Client: My target is LivF, the ATP-binding protein of a bacterial branched-chain amino acid transporter: MEQNELNNKILSIDNIYGGYGGVNILNGISLHVKNSEIVVIIGPNGSGKSTTMKSICGLVDINSGSIIFKGKEISNMRTDKITSFKIGYVPQENNIFSSLSVEENLEMGAYSEKKGKYNLKNSIERIYKIFPPLKDKQKQAAINLSGGQRQMVAIGRALMLDPDLLLLDEPTAGLSPKFTQLIFDKIVEINNLGVSILMVEQNAKEALSFADRAYVLVMGKNRFEDTGENLLNSEEIGKMFLGG

The starting binder is this nanobody: EVQLVESGGGLVQPGGSLRLSCAASGFTSILRYTIHWVRRAPGKGEELVARIRPRRNKTYYADSVKGRFTISADISKNTAYLQMNSLRVEDTAVYYCARSYYYVPDSDSLSGLEHWGQGTLVTVSS

Folding the sequences together gives this model.
Amino acid sequence: MEQNELNNKILSIDNIYGGYGGVNILNGISLHVKNSEIVVIIGPNGSGKSTTMKSICGLVDINSGSIIFKGKEISNMRTDKITSFKIGYVPQENNIFSSLSVEENLEMGAYSEKKGKYNLKNSIERIYKIFPPLKDKQKQAAINLSGGQRQMVAIGRALMLDPDLLLLDEPTAGLSPKFTQLIFDKIVEINNLGVSILMVEQNAKEALSFADRAYVLVMGKNRFEDTGENLLNSEEIGKMFLGG
Amino acid sequence: EVQLVESGGGLVQPGGSLRLSCAASGFTSILRYTIHWVRRAPGKGEELVARIRPRRNKTYYADSVKGRFTISADISKNTAYLQMNSLRVEDTAVYYCARSYYYVPDSDSLSGLEHWGQGTLVTVSS
């Protein structure tokens, strides 16, 4: 019974402390993602949202606590070793190669996988099924795309190795309302295909509306945790983050 | 432009059945949203009938229709359906569909509903 519960979690972060250059940003963060869940992190700037996500990728020095992915300890593992795990990461900024075409950007997502078993063409076609507009623009340089289309390329690139867990750092930042809705639609669609998702968002109201579980971080610590639905309907959270 | 278009209304005798359709366009999928069926009987206000959030297949039915009506969704057709069985004269109304991006289970609330369709008339009469 406990083993079934442990096997249901794809990611478990247990009381991590860490940061940069001897300065802790994370001051006891705990969260988990179950298979096929969308989990959302919200909170003010400087709360540790992005740092939590980067710690999973080995980009943050973790002083204590543990990060477990699919039953394996990955805390402080080298980033190049973590890239062999089925984890996709879409950072908020600098997430595409602007001078490369759509197709070339997608190819870069599979660059570490050069064995004869990997079929690059089939993987790219899978991405075009998820994001059909990208196929029509496959030869265009990414700099010539709209912000929303560039974000589709960034997510598509992260999906090239067919990850089990997709990490999204403010994927709608800077997008128009129309493209924000479109990107959220695609995130839910990707999750419906079986991909587990951990997402940081500033658009708390909309992200909570489809989150299975959410965490509110303040000053590097957990403040609230509940289903997205319960947090969305919370009077306390509404006053703090949702504008009433 | 987001649009919801209802169809399938008509005249039916008491005890009969109808299936209403709510076809969505102008957004990529109903999967992320909640689709609501609301009705307005002559001289009455709006009454929630049923709602579905296709993600996780969450449904809710007003007490007046439980056991007689079934709401469902077909994501591939971007359409929600209301199967109405054992129809009664008091089910006579214009039936509208609308959407919201959040779900409030076990509530007849109509708060947050948007993009209401034009409606389809259901008449239950001898």
């Amino acid at each position: 019974m406990e083993q079934n519960e442990l096997n249901n979690k794809i990611l478990s972060i247990d009381n991590i402390y860490g940061g940069y250059g001897g300065v802790n940003i994370l001051n006891g963060i705990s969260l988990h993602v179950k298979n096929s869940e969308i989990v959302v992190i919200i909170g003010p700037n400087g709360s540790g949202k992005s740092t939590t996500m980067k710690s999973i990728c080995g980009l943050v020095d973790i002083n204590s606590g543990s990060i477990i992915f699919k039953g394996k300890e990955i805390s402080n593992m080298r980033t190049d070793k973590i890239t062999s795990f089925k984890i996709g990461y879409v950072p908020q900024e600098n997430n595409i190669f602007s001078s490369l075409s759509v197709e070339e950007n997608l190819e870069m997502g599979a660059y570490s996988e050069k064995k004869g078993k990997y079929n690059l063409k089939n993987s790219i076609e899978r991405i075009y099924k998820i994001f059909p507009p990208l196929k029509d623009k496959q030869k265009q340089a990414a700099i010539n795309l709209s912000g929303g289309q560039r974000q589709m390329v960034a997510i598509g690139r992260a999906l090239m190795l067919d990850p089990d867990l997709l990490l999204l750092d403010e994927p709608t930042a800077g997008l128009s309302p129309k493209f924000t809705q479109l990107i959220f639609d695609k995130i839910v669609e990707i999750n419906n295909l079986g991909v587990s998702i951990l997402m940081v968002e500033q658009n708390a109201k909309e992200a909570l509306s489809f989150a299975d579980r959410a965490y509110v971080l303040v000053m590097g610590k957990n403040r609230f945790e509940d289903t997205g639905e319960n947090l969305l309907n919370s009077e306390e959270i509404g006053k703090m983050f949702l504008g009433g | 432009e987001v649009q919801l278009v209802e169809s399938g209304g008509g005249l039916v005798q008491p005890g009969g059945s109808l299936r209403l359709s709510c076809a969505a366009s102008g957004f990529t999928s109903i999967l992320r949203y909640t689709i609501h069926w609301v009705r307005r009987a002559p001289g009455k206000g709006e009454e929630l009938v049923a709602r579905i959030r296709p993600r996780r297949n969450k449904t809710y039915y007003a007490d007046s229709v439980k056991g007689r009506f079934t709401i469902s969704a077909d994501i591939s057709k971007n359409t929600a359906y209301l199967q109405m069985n054992s129809l009664r004269v008091e089910d006579t109304a214009v039936y509208y569909c609308a959407r919201s991006y959040y779900y409030v289970p076990d509530s007849d609330s109509l708060s947050g509903l948007e993009h209401w369709g034009q409606g389809t008339l259901v008449t239950v009469s001898s």

How does it sit?

Consultant: Every structure and binding outcome here is computed from modelled complexes, not measured. Numbering runs sequentially along each chain, without an antibody scheme.

In the binder's CDR1, Leu31 rests against target Val188 and Asn192, Arg32 forms a salt bridge with target Asp185, and both Arg32 and Tyr33 hydrogen-bond to target Gln181. In CDR2, Arg55 and Arg56 pair with Asp212 in a target loop. In CDR3, Tyr101 lies against target Lys205 and Ser209, and Tyr103 against target Glu229.

Client: T28H, Y101L, Y102F and Y103W together: keep or toss?

Consultant: Keep; predicted binding improves greatly, making this the running best. Thr28 only grazes target Asp185, whereas His28 lies along the helix at Leu182, Asp185, Lys186 and Glu189, hydrogen-bonding to the last two. Phe102 gains packing against target Lys205, Ser209 and Leu232. Leu101 trades target Lys205 for Glu206, and Trp103 loosens contact with target Glu229. The added contacts plausibly help, but no mutation is isolated.

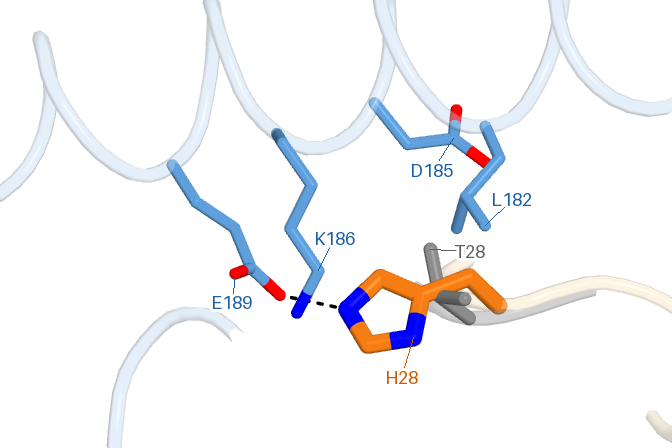
T28H beside target Leu182, Asp185, Lys186 and Glu189, with the old side chain gray, the new one orange and target residues blue. These views use one predicted model apiece and draw its polar contacts as dashes; a bond that most other predictions lack is treated as absent in the text.

Client: Does E114D leave binding intact?

Consultant: Yes, predicted binding is essentially untouched. Neither acidic side chain makes lasting target contact from this CDR3 position, which probably explains why shortening it matters little. The running best retains Glu114.

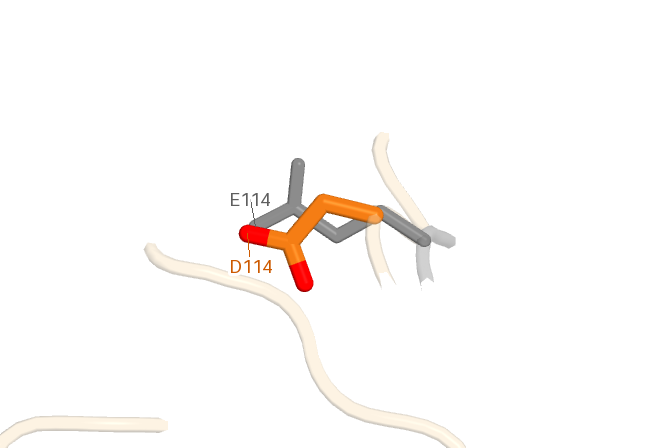
E114D, with no target residue near enough to draw.

Client: Do R55H, F102Y and V104S leave affinity intact?

Consultant: Predicted affinity actually increases, and all three carry forward. His55 keeps the arginine's contact with target Val188 and hydrogen bond to Asn191, but gives up Ile38, the Phe210 backbone and the Asp212 salt bridge. Tyr102 keeps target Ser209 and Leu232 while losing Lys205. Binder position 104 has no stable contact either way. These losses do not explain the gain.

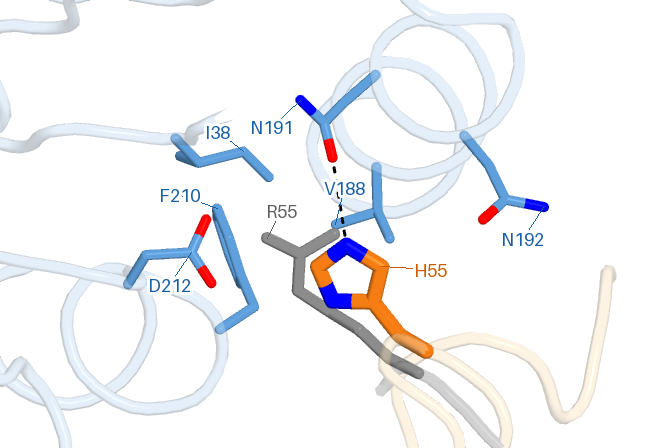
R55H among target Ile38, Val188, Asn191, Phe210 and Asp212.

Client: A colleague and I are debating how P105S compares with the running best. Your opinion?

Consultant: It is predicted to bind more strongly and becomes the running best. Pro105 simply rests against target Glu229, while Ser105 hydrogen-bonds to it through both backbone and side chain. Serine offers a backbone NH and a hydroxyl that proline lacks, which likely suits the carboxylate.

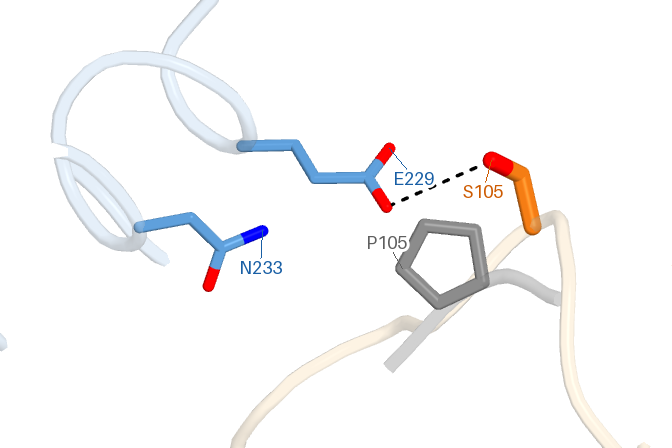
P105S near target Glu229 and Asn233.

Client: Describe how the mutant with H28T, H55R and S104V binds.

Consultant: More weakly than the running best in the prediction, so it is set aside. Thr28 hydrogen-bonds to target Asp185 but loses the histidine's hold on Leu182 and Lys186. Arg55 regains its salt bridge with target Asp212, and Val104 loses a faint touch on target Glu229. Binder Arg32 and Tyr33 also each lose a hydrogen bond to target Gln181. Restoring a salt bridge evidently does not guarantee a better interface.

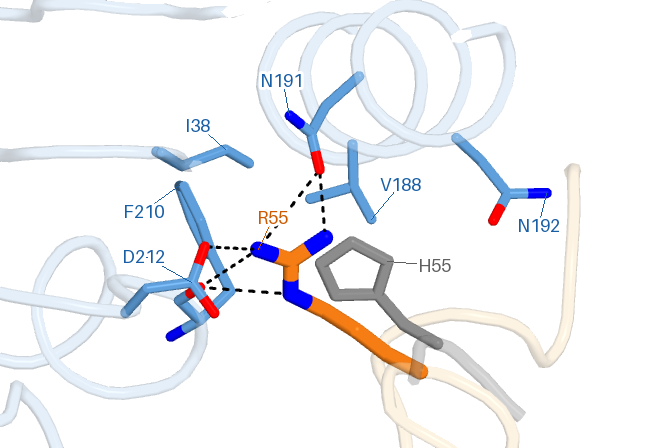
H55R among target Ile38, Val188, Asn191, Phe210 and Asp212.

Client: Characterise the effect of L31S.

Consultant: Very unfavourable: predicted binding suffers greatly, so Leu31 stays. Leucine nestles against target Val188, Glu189 and Asn192, whereas serine scarcely reaches Val188 and Asn192. Binder His55 also loses its hydrogen bond to target Asn191. This lone mutation suggests that the helix needs nonpolar bulk covering Val188.

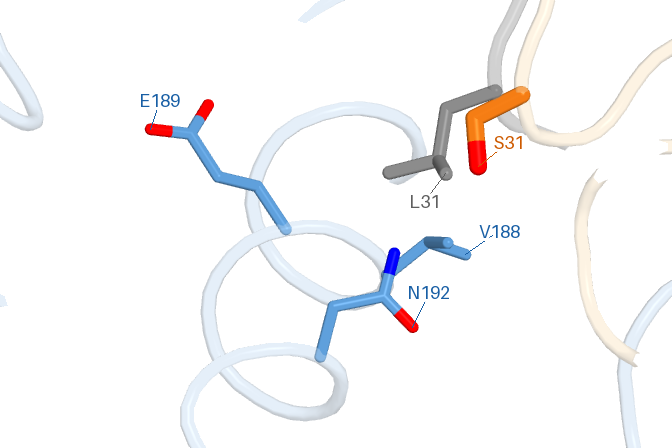
L31S facing target Val188, Glu189 and Asn192.

Client: L31Y, H55F and W103H: keep or toss?

Consultant: Toss; modelled binding worsens sharply, and the binder sits differently. Tyr31 only brushes target Asn192. Phe55 lies against target Asp212, without the histidine's hydrogen bond to Asn191, and His103 loses the slight contact with target Glu229. Tyrosine may fit the leucine's space poorly, and phenylalanine cannot replace histidine's polar bond, but their effects are inseparable here.

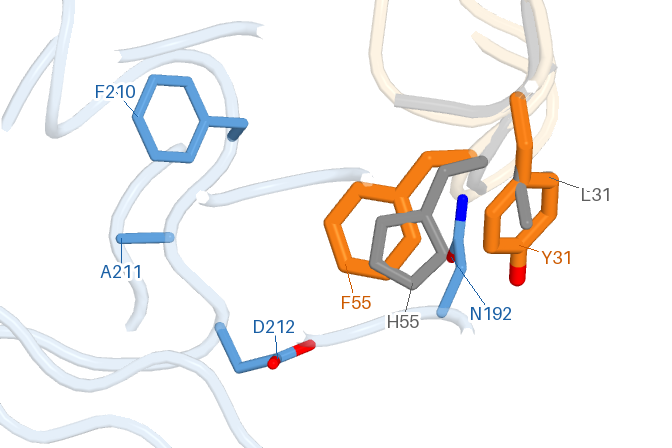
H55F and L31Y near target Asn192, Phe210 and Asp212, with the old binder laid onto the new pose.

Client: Do L31Y, Y33M, Y102F and S105T leave binding intact?

Consultant: No, they severely impair predicted binding and are dropped. The mutant has no reliable placement, so its contacts are unknown. The mutations alter Leu31's packing, Tyr33's hydrogen bond to target Gln181, and the CDR3 residues facing target Ser209, Leu232 and Glu229. Any could contribute.

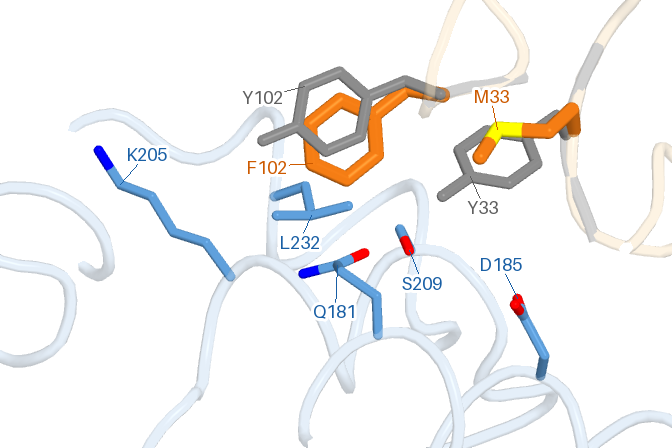
Y102F and Y33M laid onto the earlier pose, near target Gln181, Asp185, Ser209 and Leu232.

Client: Is affinity intact with S29D, L31D, R32E and L101V?

Consultant: No, predicted affinity drops steeply, with no dependable bound arrangement. The running best stands. There, Arg32 pairs with target Asp185 and Glu206, Leu31 touches target Glu189, Leu101 meets target Glu206 and Ser209, and Ser29 has no regular partner. Adding carboxylates opposite such an acidic surface probably causes repulsion.

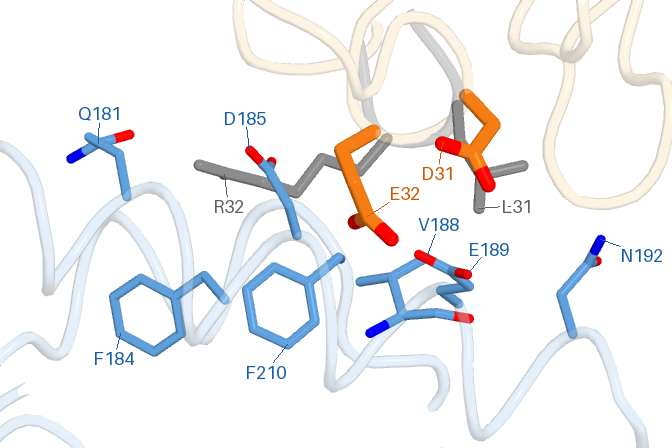
R32E and L31D laid onto the earlier pose, near target Asp185, Val188 and Glu189.

Client: My colleague also wonders about L31E, R32N and Y102T. What is your view?

Consultant: This mutant is predicted to bind far more poorly and is discarded. Its position on the target is uncertain, so I can only infer causes. Glu31 puts charge where leucine covers target Val188, Asn32 cannot form the arginine's salt bridges, and Thr102 lacks the ring that meets target Ser209 and Leu232.

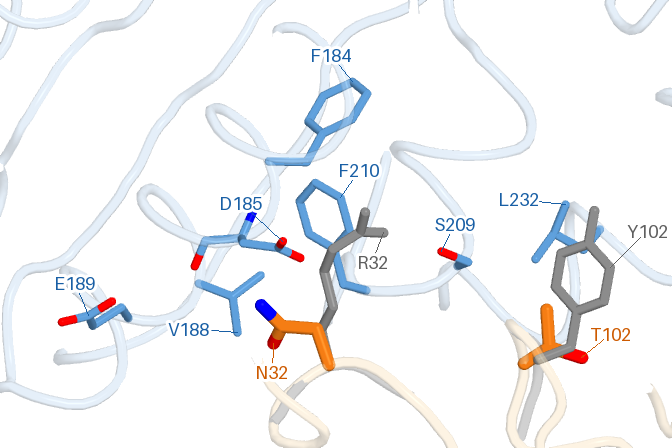
R32N and Y102T laid onto the earlier pose, near target Phe184, Asp185, Ser209 and Leu232.

Client: Describe how the mutant with R32I, R53Y, H55N and R56K binds.

Consultant: Its computed binding is much weaker, with no trustworthy complex, so the running best holds. Besides removing Arg32's charge, it replaces Arg53, which bonds to the target's Ser209 backbone, His55, which bonds to target Asn191, and Arg56, which links target Ser36, Asn191 and Asp212. Lysine keeps the charge but may not reproduce that network. No single cause can be picked out.

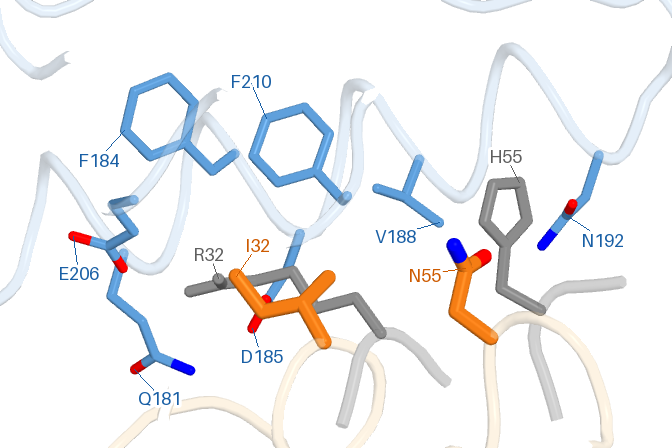
R32I and H55N near target Gln181, Asp185, Val188, Asn192 and Glu206.

Client: Characterise the effect of Y33H, R56Y and S105Y.

Consultant: Strongly unfavourable for predicted binding, and none is kept. No convincing placement emerges. The original residues make polar contacts from all three loops, including those to target Gln181, Asp212 and Glu229 respectively. Shorter reach at 33, lost charge at 56 and crowding at 105 are all possible explanations.

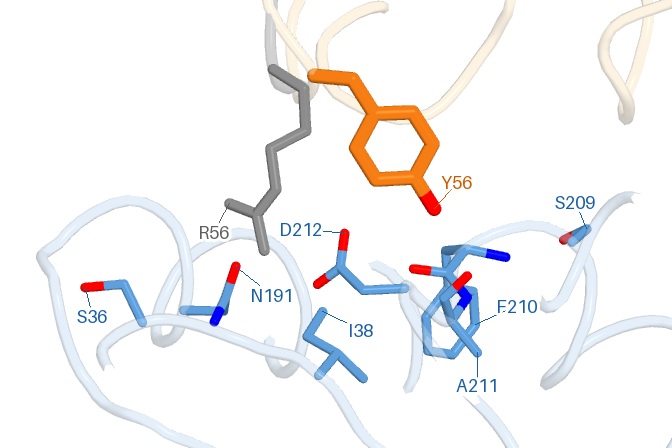
R56Y laid onto the earlier pose, near target Ser36, Asn191 and Asp212.

Client: R32W: keep or toss?

Consultant: Toss; predicted binding worsens. Trp32 spreads across target Gln181, Phe184, Asp185, Val188, Glu206 and Phe210, and hydrogen-bonds to Asp185. However, the arginine's salt bridges to Asp185 and Glu206 and its hydrogen bonds to Gln181 disappear, and binder His28 lets go of target Lys186. Broader packing apparently cannot replace those polar interactions.

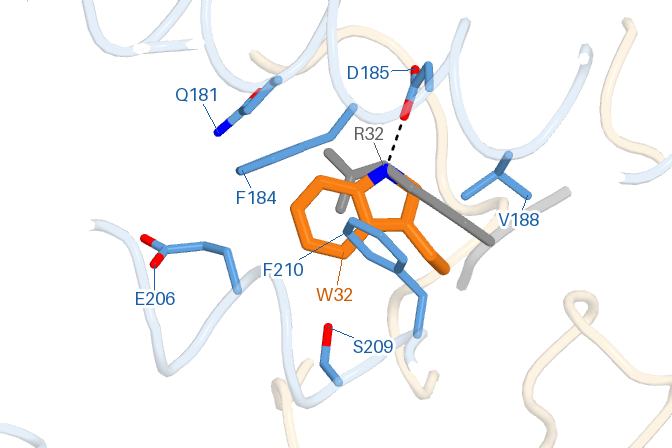
R32W among target Gln181, Phe184, Asp185, Glu206 and Phe210.

Client: Do H28T, L101Y, Y102F and W103F leave binding intact?

Consultant: No, they greatly impair predicted binding and are not adopted. Thr28 keeps target Asp185 but loses Leu182 and Lys186. Tyr101 keeps target Glu206 and exchanges Ser209 for a hydrogen bond to Gln181. Phe102 and Phe103 preserve their predecessors' contacts, yet the binder's unchanged Ser105 loses its hydrogen bonds to target Glu229. Losses in both loops may add up.

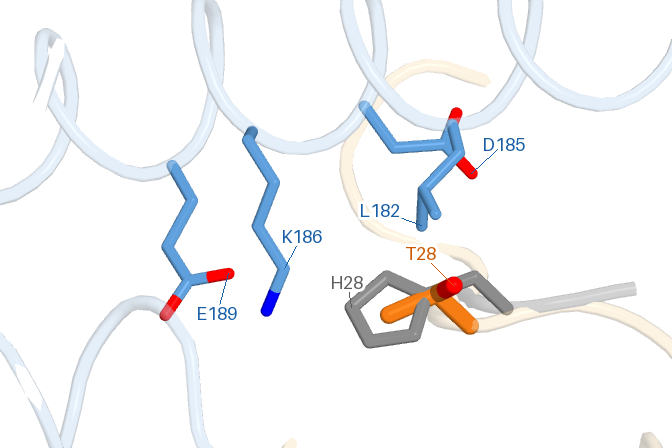
H28T beside target Leu182, Asp185, Lys186 and Glu189.

Client: Which design is best overall?

Consultant: The one carrying T28H, R55H, Y101L, Y103W, V104S and P105S, with position 102 back to tyrosine. Its interface is confidently modelled, and it is predicted to bind far better than the start: EVQLVESGGGLVQPGGSLRLSCAASGFHSILRYTIHWVRRAPGKGEELVARIRPHRNKTYYADSVKGRFTISADISKNTAYLQMNSLRVEDTAVYYCARSLYWSSDSDSLSGLEHWGQGTLVTVSS

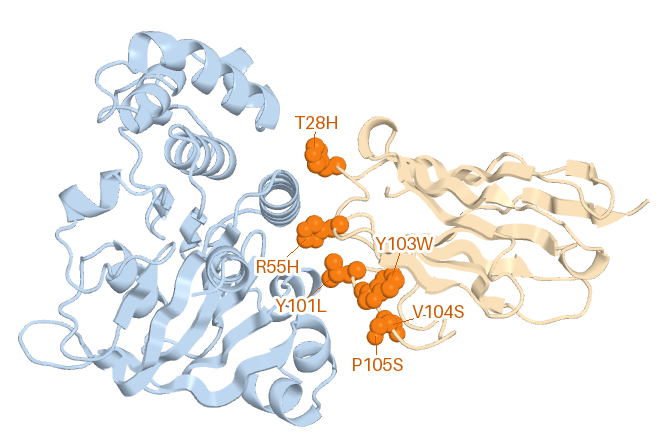
The final complex, with the target pale blue, the binder pale orange and side chains that differ from the start as orange spheres.

Client: What does this target want from a binder?

Consultant: Single mutations give the clearest evidence. The predictions favor nonpolar leucine at binder position 31 over target Val188, positively charged arginine at 32 between target Asp185 and Glu206, and a small hydrogen-bond donor, serine, at 105 beside target Glu229.

Less directly, since they change only in combinations, the predictions favor His28 along target Leu182 to Lys186, Tyr33 bonding to target Gln181, His55 and Arg56 around target Asn191 and Asp212, and Leu101 with an aromatic residue at 102 around target Ser209.

They argue against a small polar residue at 31, trading the charge at 32 for bulk, loading CDR1 with acidic side chains, or replacing several polar anchors at once.